# Nanobody recognition of a grass RbcX protein

The target was a chaperonin-like RbcX protein from the grass family, Poaceae, possibly a single domain of it, and the binder was a 113-residue nanobody. All structures and binding outcomes described here came from computation, and none was measured.

Target sequence: MECSVVLPLQGAGVVGTRPRGGGPVQAFWRADRRRRRLASAVAPARCSKMYVPGFGEGSPERKAATNLQHFFNYVAVRVVLSQLESYNREAYYELKEFVSRTSLNDAEIFCKKLIRESPRLKGLAMRILEVRSAYVKSDFEWDNLKKLSFKMVDDANTKLMRDYVLEVSHIED

Starting nanobody: QVQLVESGGGLVQPGRSLRLSCAASGYTIEFLTVAWYRQAPGKQRELVASIGSFGNTKYADSVKGRFTISRDNGKNTVYLQMNSLKPEDTAVYYCNVKLFNYWGQGTQVTVSS

Structure prediction before any mutation:
């Protein structure tokens, strides 16, 4: 359908909660080191969400890839559900029920829970892993993502500057 | 298990139009890249057009401006509108879903007087 599905998957990654001192926190920065080493530097004013340079679990590229991973998992779940609807309705309803009560926001938490739910759902989890791997490798249009990203930045910049010029130049009447 | 059924082929005169359909069953194509290929006798199979999940399209140079690929996710179907057909367009046209590389059986298009 539309790209809105991709947006809800952000933020399911590693929580920015900082471990406190004491106990095993001698490696405090190591347990959460990527986030701490970079500190909560003020992010540049960008159109993206809470974008802290190098903050959190890794680079901006890793955060973007993590969001895509959640989307790839969502696609795989939708594909598997559609296949089950066609040829195994009992499994279809079992997986659909599980999806209705389990968040798809974090692909890895979702799959971990699915694997442990029942022998049938464990088998479906393996299928989901297979489908998402195939989707990433053979179906997803990576060149289009790059082109779209460049275009979105250019269009947003153009709109912002045009709106500002119009605002300050104000063509009355 | 997975079925792609092409339809809409036939014998037409040069300059005429045909619309090919590729109906998928047994799985959704909503998020998938779907393509049309064609193979003329004695030739290798070649890409004609493809459409991604965001509606992004690609066309072979030989068909640009004449062919249009489109999708209807509600009907789980992809279309190839072929206008201004030429004898060189004569081929078996195949529908392909890139995920797991599924292929239909093909539909014959013949352009001749």
């Amino acid at each position: 359908m539309e790209c809105s599905v991709v947006l809800p998957l952000q933020g399911a990654g590693v929580v920015g909660t900082r471990p406190r001192g004491g106990g095993p926190v001698q490696a405090f920065w190591r347990a959460d080191r990527r986030r701490r080493r970079l500190a909560s530097a003020v992010a540049p004013a960008r159109c993206s969400k809470m974008y802290v340079p190098g903050f959190g679990e890794g680079s901006p590229e890793r955060k973007a890839a993590t969001n895509l991973q959640h989307f790839f998992n969502y696609v795989a779940v939708r594909v598997v559900l559609s296949q089950l609807e066609s040829y195994n309705r009992e499994a279809y309803y079992e997986l659909k029920e599980f999806v209705s009560r389990t968040s798809l926001n974090d692909a890895e938490i979702f799959c971990k829970k699915l694997i442990r739910e029942s022998p049938r759902l464990k088998g479906l989890a393996m299928r989901i892993l297979e489908v998402r791997s195939a989707y990433v490798k053979s179906d997803f249009e990576w060149d289009n993502l790059k082109k779209l990203s460049f275009k979105m930045v250019d269009d947003a910049n153009t709109k912002l500057m045009r709106d500002y010029v119009l605002e300050v130049s104000h063509i009355e009447d | 298990q997975v079925q792609l059924v092409e339809s809409g082929g036939g014998l037409v005169q040069p300059g005429r139009s045909l619309r090919l359909s590729c109906a998928a069953s047994g799985y959704t194509i909503e998020f998938l890249t779907v393509a049309w290929y064609r193979q003329a006798p004695g030739k290798q199979r070649e890409l004609v057009a493809s459409i991604g999940s965001f509606g992004n399209t690609k066309y072979a140079d030989s068909v640009k401006g004449r062919f249009t690929i489109s999708r209807d996710n509600g009907k789980n179907t992809v279309y190839l509108q072929m206008n201004s057909l030429k004898p060189e367009d004569t081929a078996v046209y195949y529908c392909n879903v890139k995920l797991f590389n599924y292929w239909g059986q093909g539909t014959q298009v013949t352009v001749s007087s």

Residues are numbered sequentially along each chain, without an antibody numbering scheme.

The starting design sat against a largely helical surface. In CDR1, Tyr27 rested on target Gln83, Thr28 met target Ser82, and Glu30 formed a salt bridge with target Arg78. Binder Phe31 lay against target Tyr74, Val75 and Arg78, while Leu32 and Thr33 engaged the region of target Tyr135 and Asp139. CDR2 reached target Asn144 through Asn56. From CDR3, Lys98 and Leu99 also met target Asp139, and Phe100 covered a helical stretch from target Arg127 to Ala134.

Each step was compared with the reference, meaning the best design up to that point, initially the starting nanobody.

## Step 1: Phe31Asp

Replacing Phe31 in CDR1 with aspartate greatly reduced predicted binding. The ring had packed against target Tyr74, Val75 and Arg78, and its backbone had hydrogen-bonded to target Tyr135. The variant could not be placed reliably. A short carboxylate probably could not replace that nonpolar surface, even with an arginine nearby.

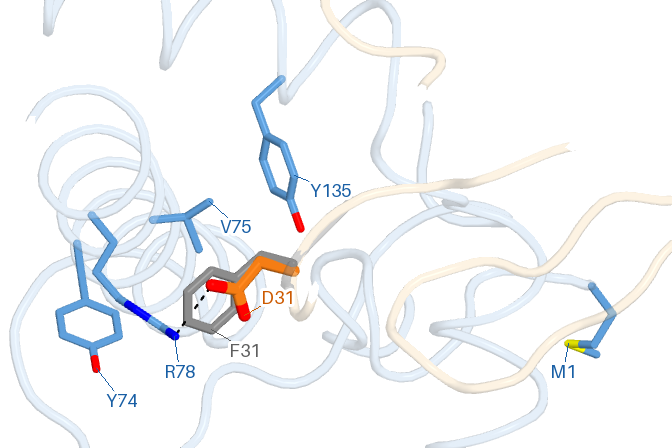
Phe31Asp beside target Tyr74, Val75, Arg78 and Tyr135, with the old side chain gray, the new one orange and target residues blue. Here and below, any dashes link polar atoms that lie close in one sampled model; the description keeps to bonds found in a majority of the models.

## Step 2: Leu32Phe/Phe100Tyr

Leu32Phe in CDR1 together with Phe100Tyr in CDR3 was predicted to be severely damaging. Leu32 had lain against target Tyr135 and Asp139, and Phe100 against target Arg127, Glu130, Val131 and Ala134. No dependable binding geometry emerged, so the larger ring at 32 and the added hydroxyl at 100 could not be judged separately.

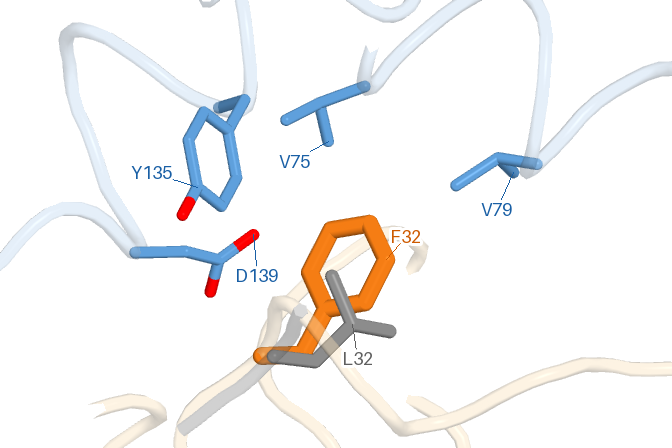
Leu32Phe with target Val75, Val79, Tyr135 and Asp139.

## Step 3: Phe31Glu/Tyr102Phe

The predicted effect of Phe31Glu/Tyr102Phe was strongly negative, and the position of the nanobody became uncertain. Tyr102 in CDR3 had made no consistent contact with the target. Suspicion therefore fell on the second acid tried in place of Phe31, although the pairing left this unproven.

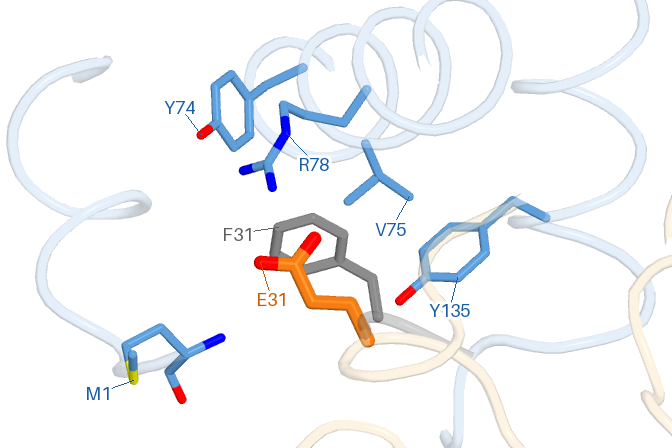
Phe31Glu overlaid on the earlier design's pose, near target Tyr74, Val75, Arg78 and Tyr135.

## Step 4: Phe100Leu

Phe100Leu gave a much poorer predicted binder. Where the CDR3 phenylalanine had spread across target Arg127, Glu130, Val131 and Ala134, leucine only grazed target Gln83, Arg127 and Ala134. Hydrophobicity alone was apparently insufficient, and the reach and flat face of the ring seemed to matter on this helix.

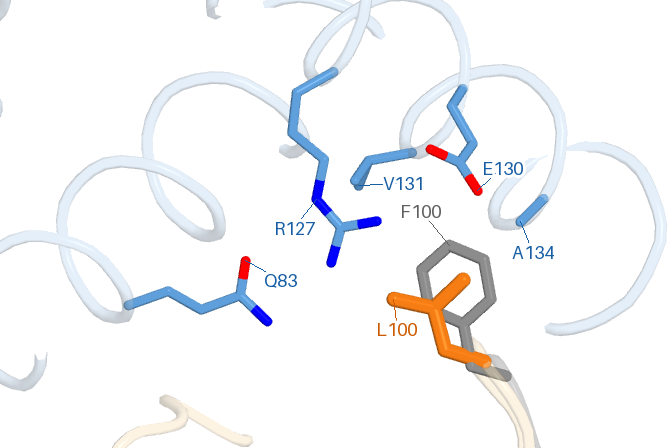
Phe100Leu with target Gln83, Arg127, Glu130, Val131 and Ala134.

## Step 5: Tyr27Asp

With Tyr27Asp in CDR1, predicted binding was sharply reduced. The tyrosine had rested on target Gln83, whereas the aspartate variant had no well-defined pose. One possible reason was the cost of bringing a charge against the uncharged target surface around Val79, Ser82 and Gln83.

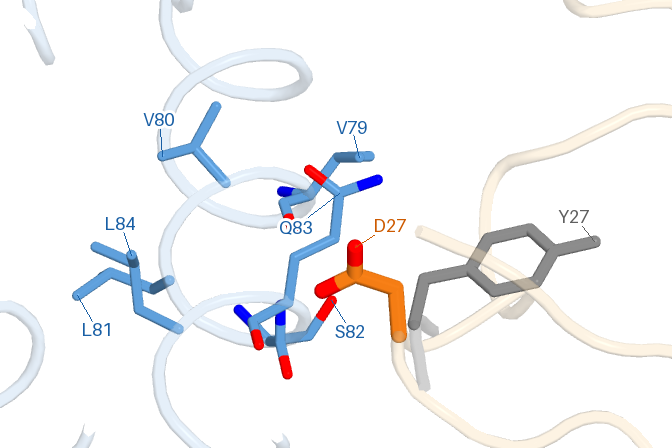
Tyr27Asp overlaid on the earlier design's pose, beside target residues Val79 to Leu84.

## Step 6: Asn56Glu

Asn56Glu in CDR2 was predicted to be advantageous, and the variant became the reference. Both side chains packed against target Asn144, so the local contact did not explain the gain. Elsewhere, binder Ser53 acquired a hydrogen bond to target Tyr135 and packing against target Phe140, while binder Phe31 exchanged target Arg78 for Phe71. These shifts suggested a small reseating of the loops. Target Lys147 lay nearby, but no salt bridge to it was seen.

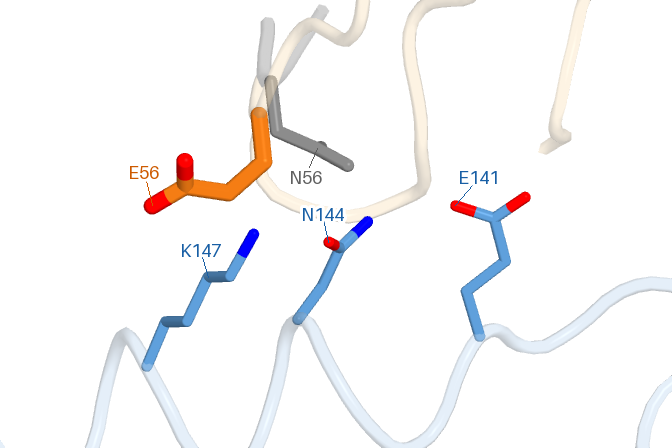
Asn56Glu with target Glu141, Asn144 and Lys147.

## Step 7: Phe31Arg/Leu32Phe

The adjacent substitutions Phe31Arg/Leu32Phe had a large negative predicted effect and left no trustworthy pose. In the reference, Phe31 had occupied a hydrophobic patch of target Phe71, Tyr74 and Val75, with Leu32 against target Tyr135 and Asp139. Arginine would bring charge into that patch, close to target Arg78, but the second substitution could also have been responsible.

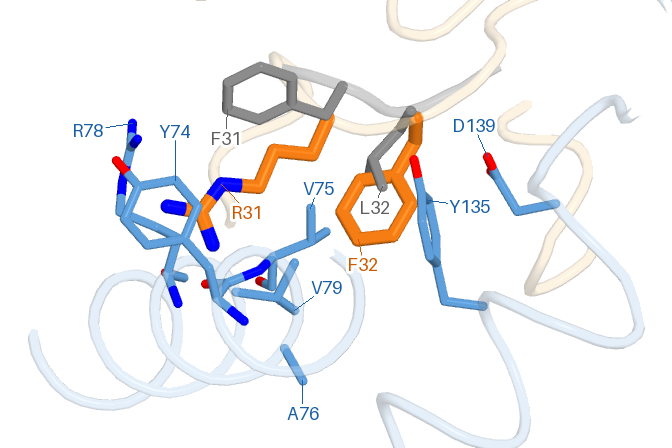
Phe31Arg/Leu32Phe overlaid on the earlier design's pose, near target Tyr74, Val75, Arg78, Val79, Tyr135 and Asp139.

## Step 8: Thr33Lys

Thr33Lys in CDR1 produced a far poorer predicted binder. Threonine had hydrogen-bonded to both the side chain and the backbone of target Asp139. Lysine kept only the bond made by its own backbone and extended to a salt bridge with target Glu141. Binder Gln1 also lost its hold on target Tyr87, although Phe31 and Phe100 picked up some packing. The new ion pair was probably a poor exchange for the short, well-aligned bonds of the hydroxyl.

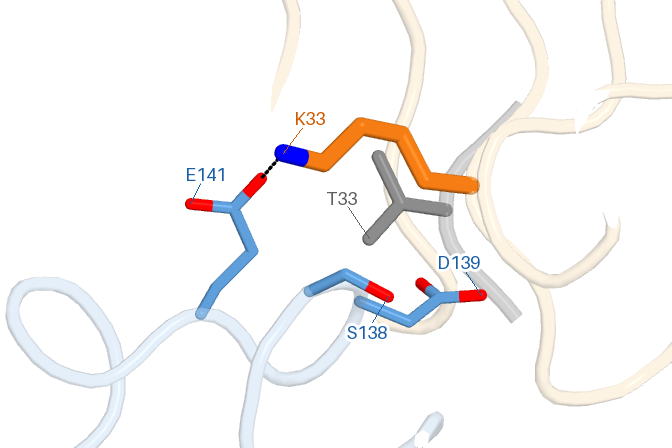
Thr33Lys with target Ser138, Asp139 and Glu141.

## Step 9: Phe31Val/Tyr102Trp

Predicted binding was heavily reduced by Phe31Val/Tyr102Trp, and the complex could not be modelled with confidence. Valine was nonpolar but perhaps too small to span target Phe71, Tyr74 and Val75. Binder Tyr102 had again lacked a stable target contact, though an effect of tryptophan on the shape of CDR3 could not be excluded.

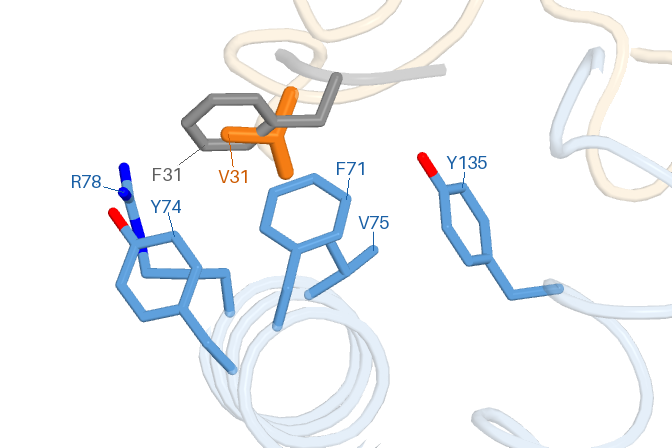
Phe31Val with target Phe71, Tyr74, Val75, Arg78 and Tyr135.

## Step 10: Leu99Ile

Leu99Ile in CDR3 had a negative predicted effect. Isoleucine preserved the packing on target Ala134, Tyr135 and Asp139, as well as the backbone hydrogen bond to Asp139, but no longer reached target Val79. Binder Phe100 gained a contact with that valine, while Tyr27, Ser53 and Phe54 each lost a contact. Moving the branch closer to the backbone seemed to spoil a fit that bridged two target helices.

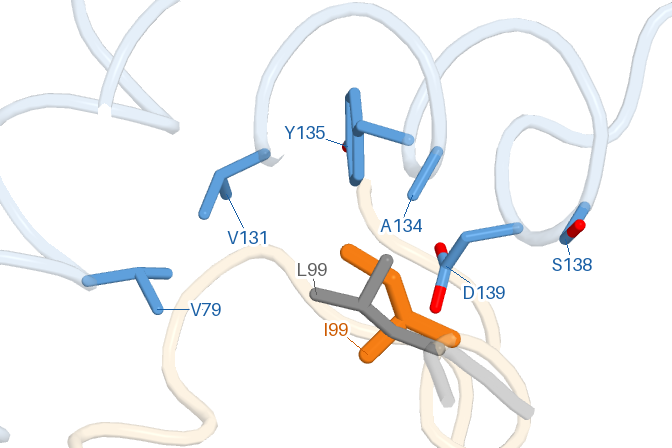
Leu99Ile with target Val79, Val131, Ala134, Tyr135, Ser138 and Asp139.

## Step 11: Thr33Arg

Thr33Arg was predicted to be highly damaging, and no convincing pose was found. As with lysine, a long cation replaced the hydroxyl that had bonded to target Asp139. Charge complementarity with target Asp139 and Glu141 appeared less useful here than a compact hydrogen-bonding group.

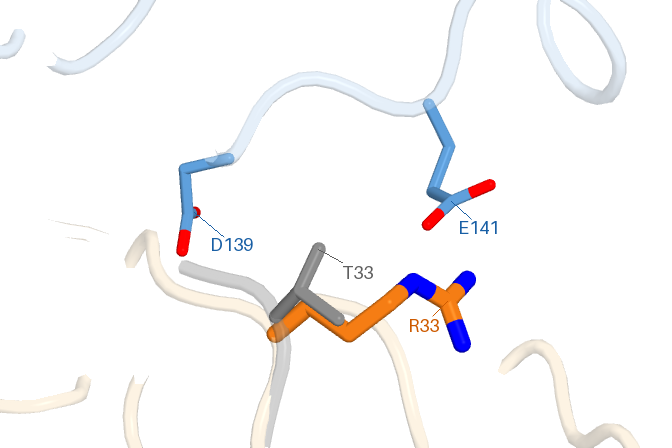
Thr33Arg with target Asp139 and Glu141.

## Step 12: Leu32Trp/Lys58Ser

Combining Leu32Trp with Lys58Ser made a much poorer predicted binder, whose placement was unresolved. Tryptophan may have crowded the space beside target Tyr135 and Asp139. Serine, meanwhile, could not maintain the salt bridge from Lys58 in CDR2 to target Glu141. Either change could have accounted for the loss.

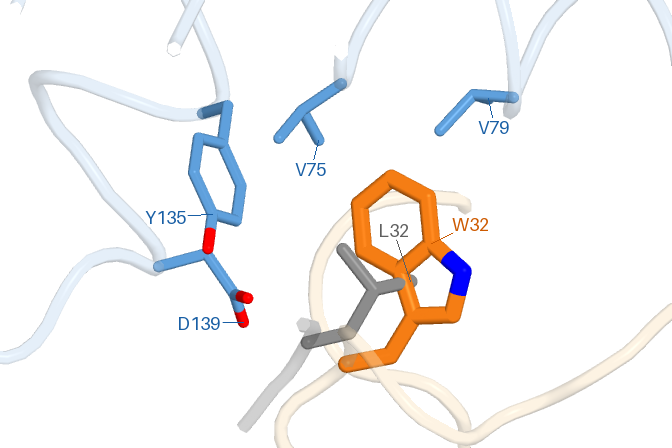
Leu32Trp with target Val75, Val79, Tyr135 and Asp139.

## Step 13: Tyr27Thr

Tyr27Thr improved predicted binding and was carried forward with Glu56 in the new reference. Tyrosine had packed against target Val79 and Gln83, while threonine merely brushed target Val79 and Ser82, so added contact was not the explanation. Considered alongside the aspartate result, this suggested that a small, uncharged side chain let CDR1 settle more comfortably against the helix.

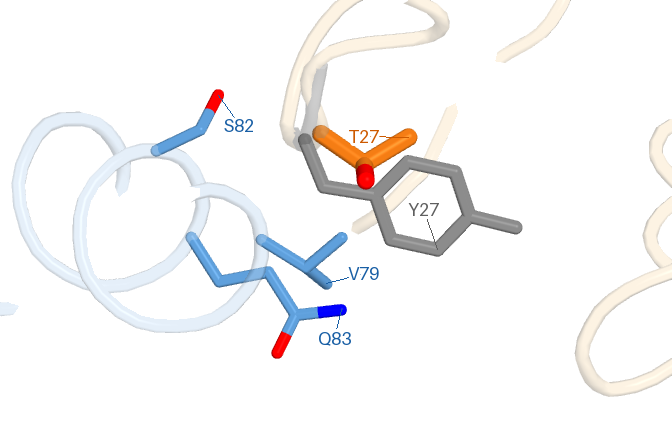
Tyr27Thr with target Val79, Ser82 and Gln83.

## Step 14: Thr28Ile/Ser53Asn

The predicted effect of Thr28Ile/Ser53Asn was positive, and both substitutions entered the reference. In CDR1, Ile28 kept the packing on target Arg78 and Val79 but gave up threonine's contacts with target Ser82. Binder Leu32 also lost contact with target Val79.

In CDR2, Asn53 retained serine's hydrogen bond to target Tyr135 and its packing on Phe140. It added hydrogen bonds to target Asp139, Asn144 and the backbone of Glu141. An amide, able to donate and accept, plausibly suited this polar site, but neither substitution was tested alone.

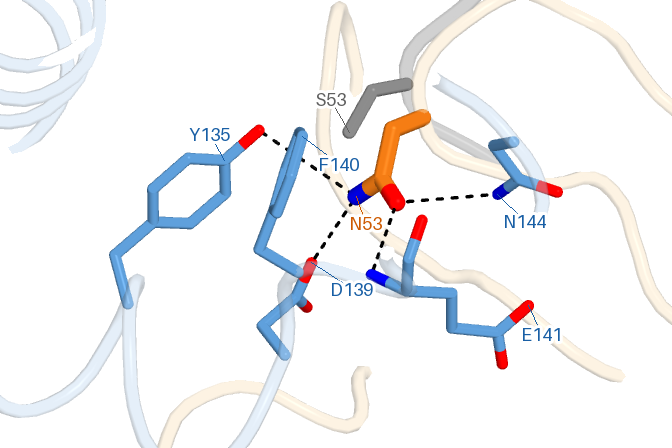
Ser53Asn with target Tyr135, Asp139, Phe140, Glu141 and Asn144.

## Step 15: Thr27Tyr/Thr33Arg

Thr27Tyr/Thr33Arg reduced predicted binding. The restored Tyr27 packed on target Gln83 but lacked the backbone hydrogen bond that Thr27 had by then formed with target Ser82. Arg33 could be placed this time: it kept its backbone bond to target Asp139 and formed a salt bridge with target Glu141. However, threonine's other bonds to Asp139 vanished, as did the salt bridge from binder Lys98 to Glu141. Earlier steps suggested that both substitutions contributed.

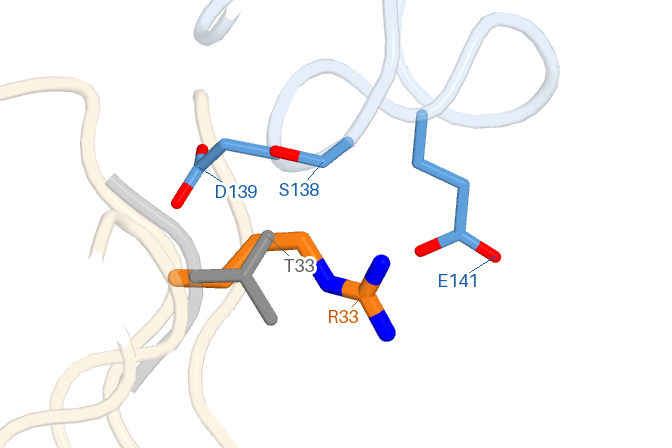
Thr33Arg with target Ser138, Asp139 and Glu141.

## Step 16: Leu32Ser

Leu32Ser was predicted to be very damaging. Leucine had packed against target Tyr135 and Asp139, whereas serine scarcely reached Asp139. Binder Phe31 lost target Phe71, Thr33 lost its bond to the Asp139 backbone, and Asn53 lost target Phe140. Binder Glu56 also came close to the like-charged target Glu141. Some new packing by Ile28 and Phe31 did not compensate, suggesting that leucine had helped position its neighbors.

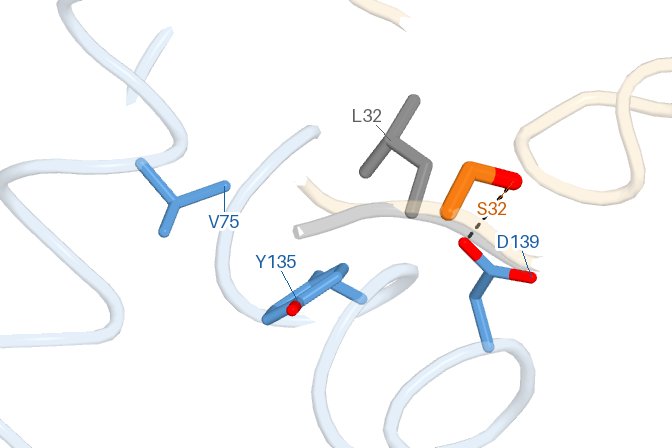
Leu32Ser with target Val75, Tyr135 and Asp139.

## The resulting design and what the target wants

The best design came from step 14 and carried Tyr27Thr/Thr28Ile/Ser53Asn/Asn56Glu. It was a far better predicted binder than the starting nanobody, and its interface was modelled with confidence.

Final nanobody: QVQLVESGGGLVQPGRSLRLSCAASGTIIEFLTVAWYRQAPGKQRELVASIGNFGETKYADSVKGRFTISRDNGKNTVYLQMNSLKPEDTAVYYCNVKLFNYWGQGTQVTVSS

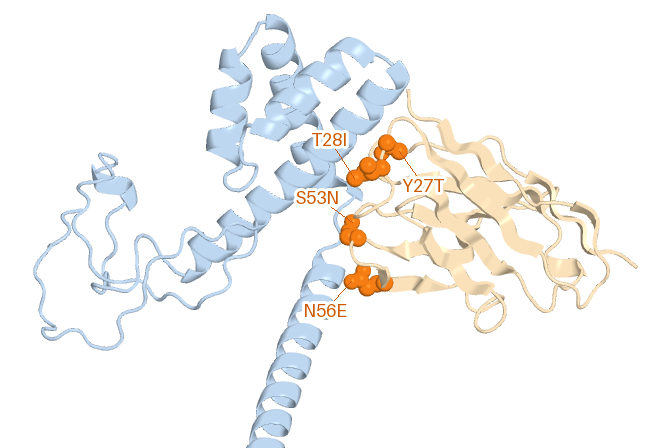
The final complex, with the target pale blue, the binder pale orange and side chains that differ from the start as orange spheres.

The predictions favored a hydrophobic core of well-fitted shapes. Binder Phe31 covered target Phe71, Tyr74 and Val75, Leu32 lay on target Tyr135, Leu99 bridged target Val79 and Ala134, and Phe100 rested on target Val131 and Ala134. Binder Phe54, never varied, packed against target Phe71, Phe140 and Leu148, among others.

Around target Asp139 and Asn144, the predictions favored compact hydrogen-bonding groups, namely Thr33 and probably Asn53, with glutamate at binder position 56. Along the helix bearing target Ser82, they preferred a small, neutral residue at 27 and accommodated isoleucine at 28. Salt bridges from binder Glu30 to target Arg78, and from binder Lys58 and Lys98 to target Glu141, completed the interface.

The changes to avoid, on these predictions, were charge at binder positions 27 and 31, long cations at 33, isoleucine at 99, and smaller side chains at 31, 32 or 100. Aromatic residues at 32 were also suspect, although they were only tried alongside other substitutions.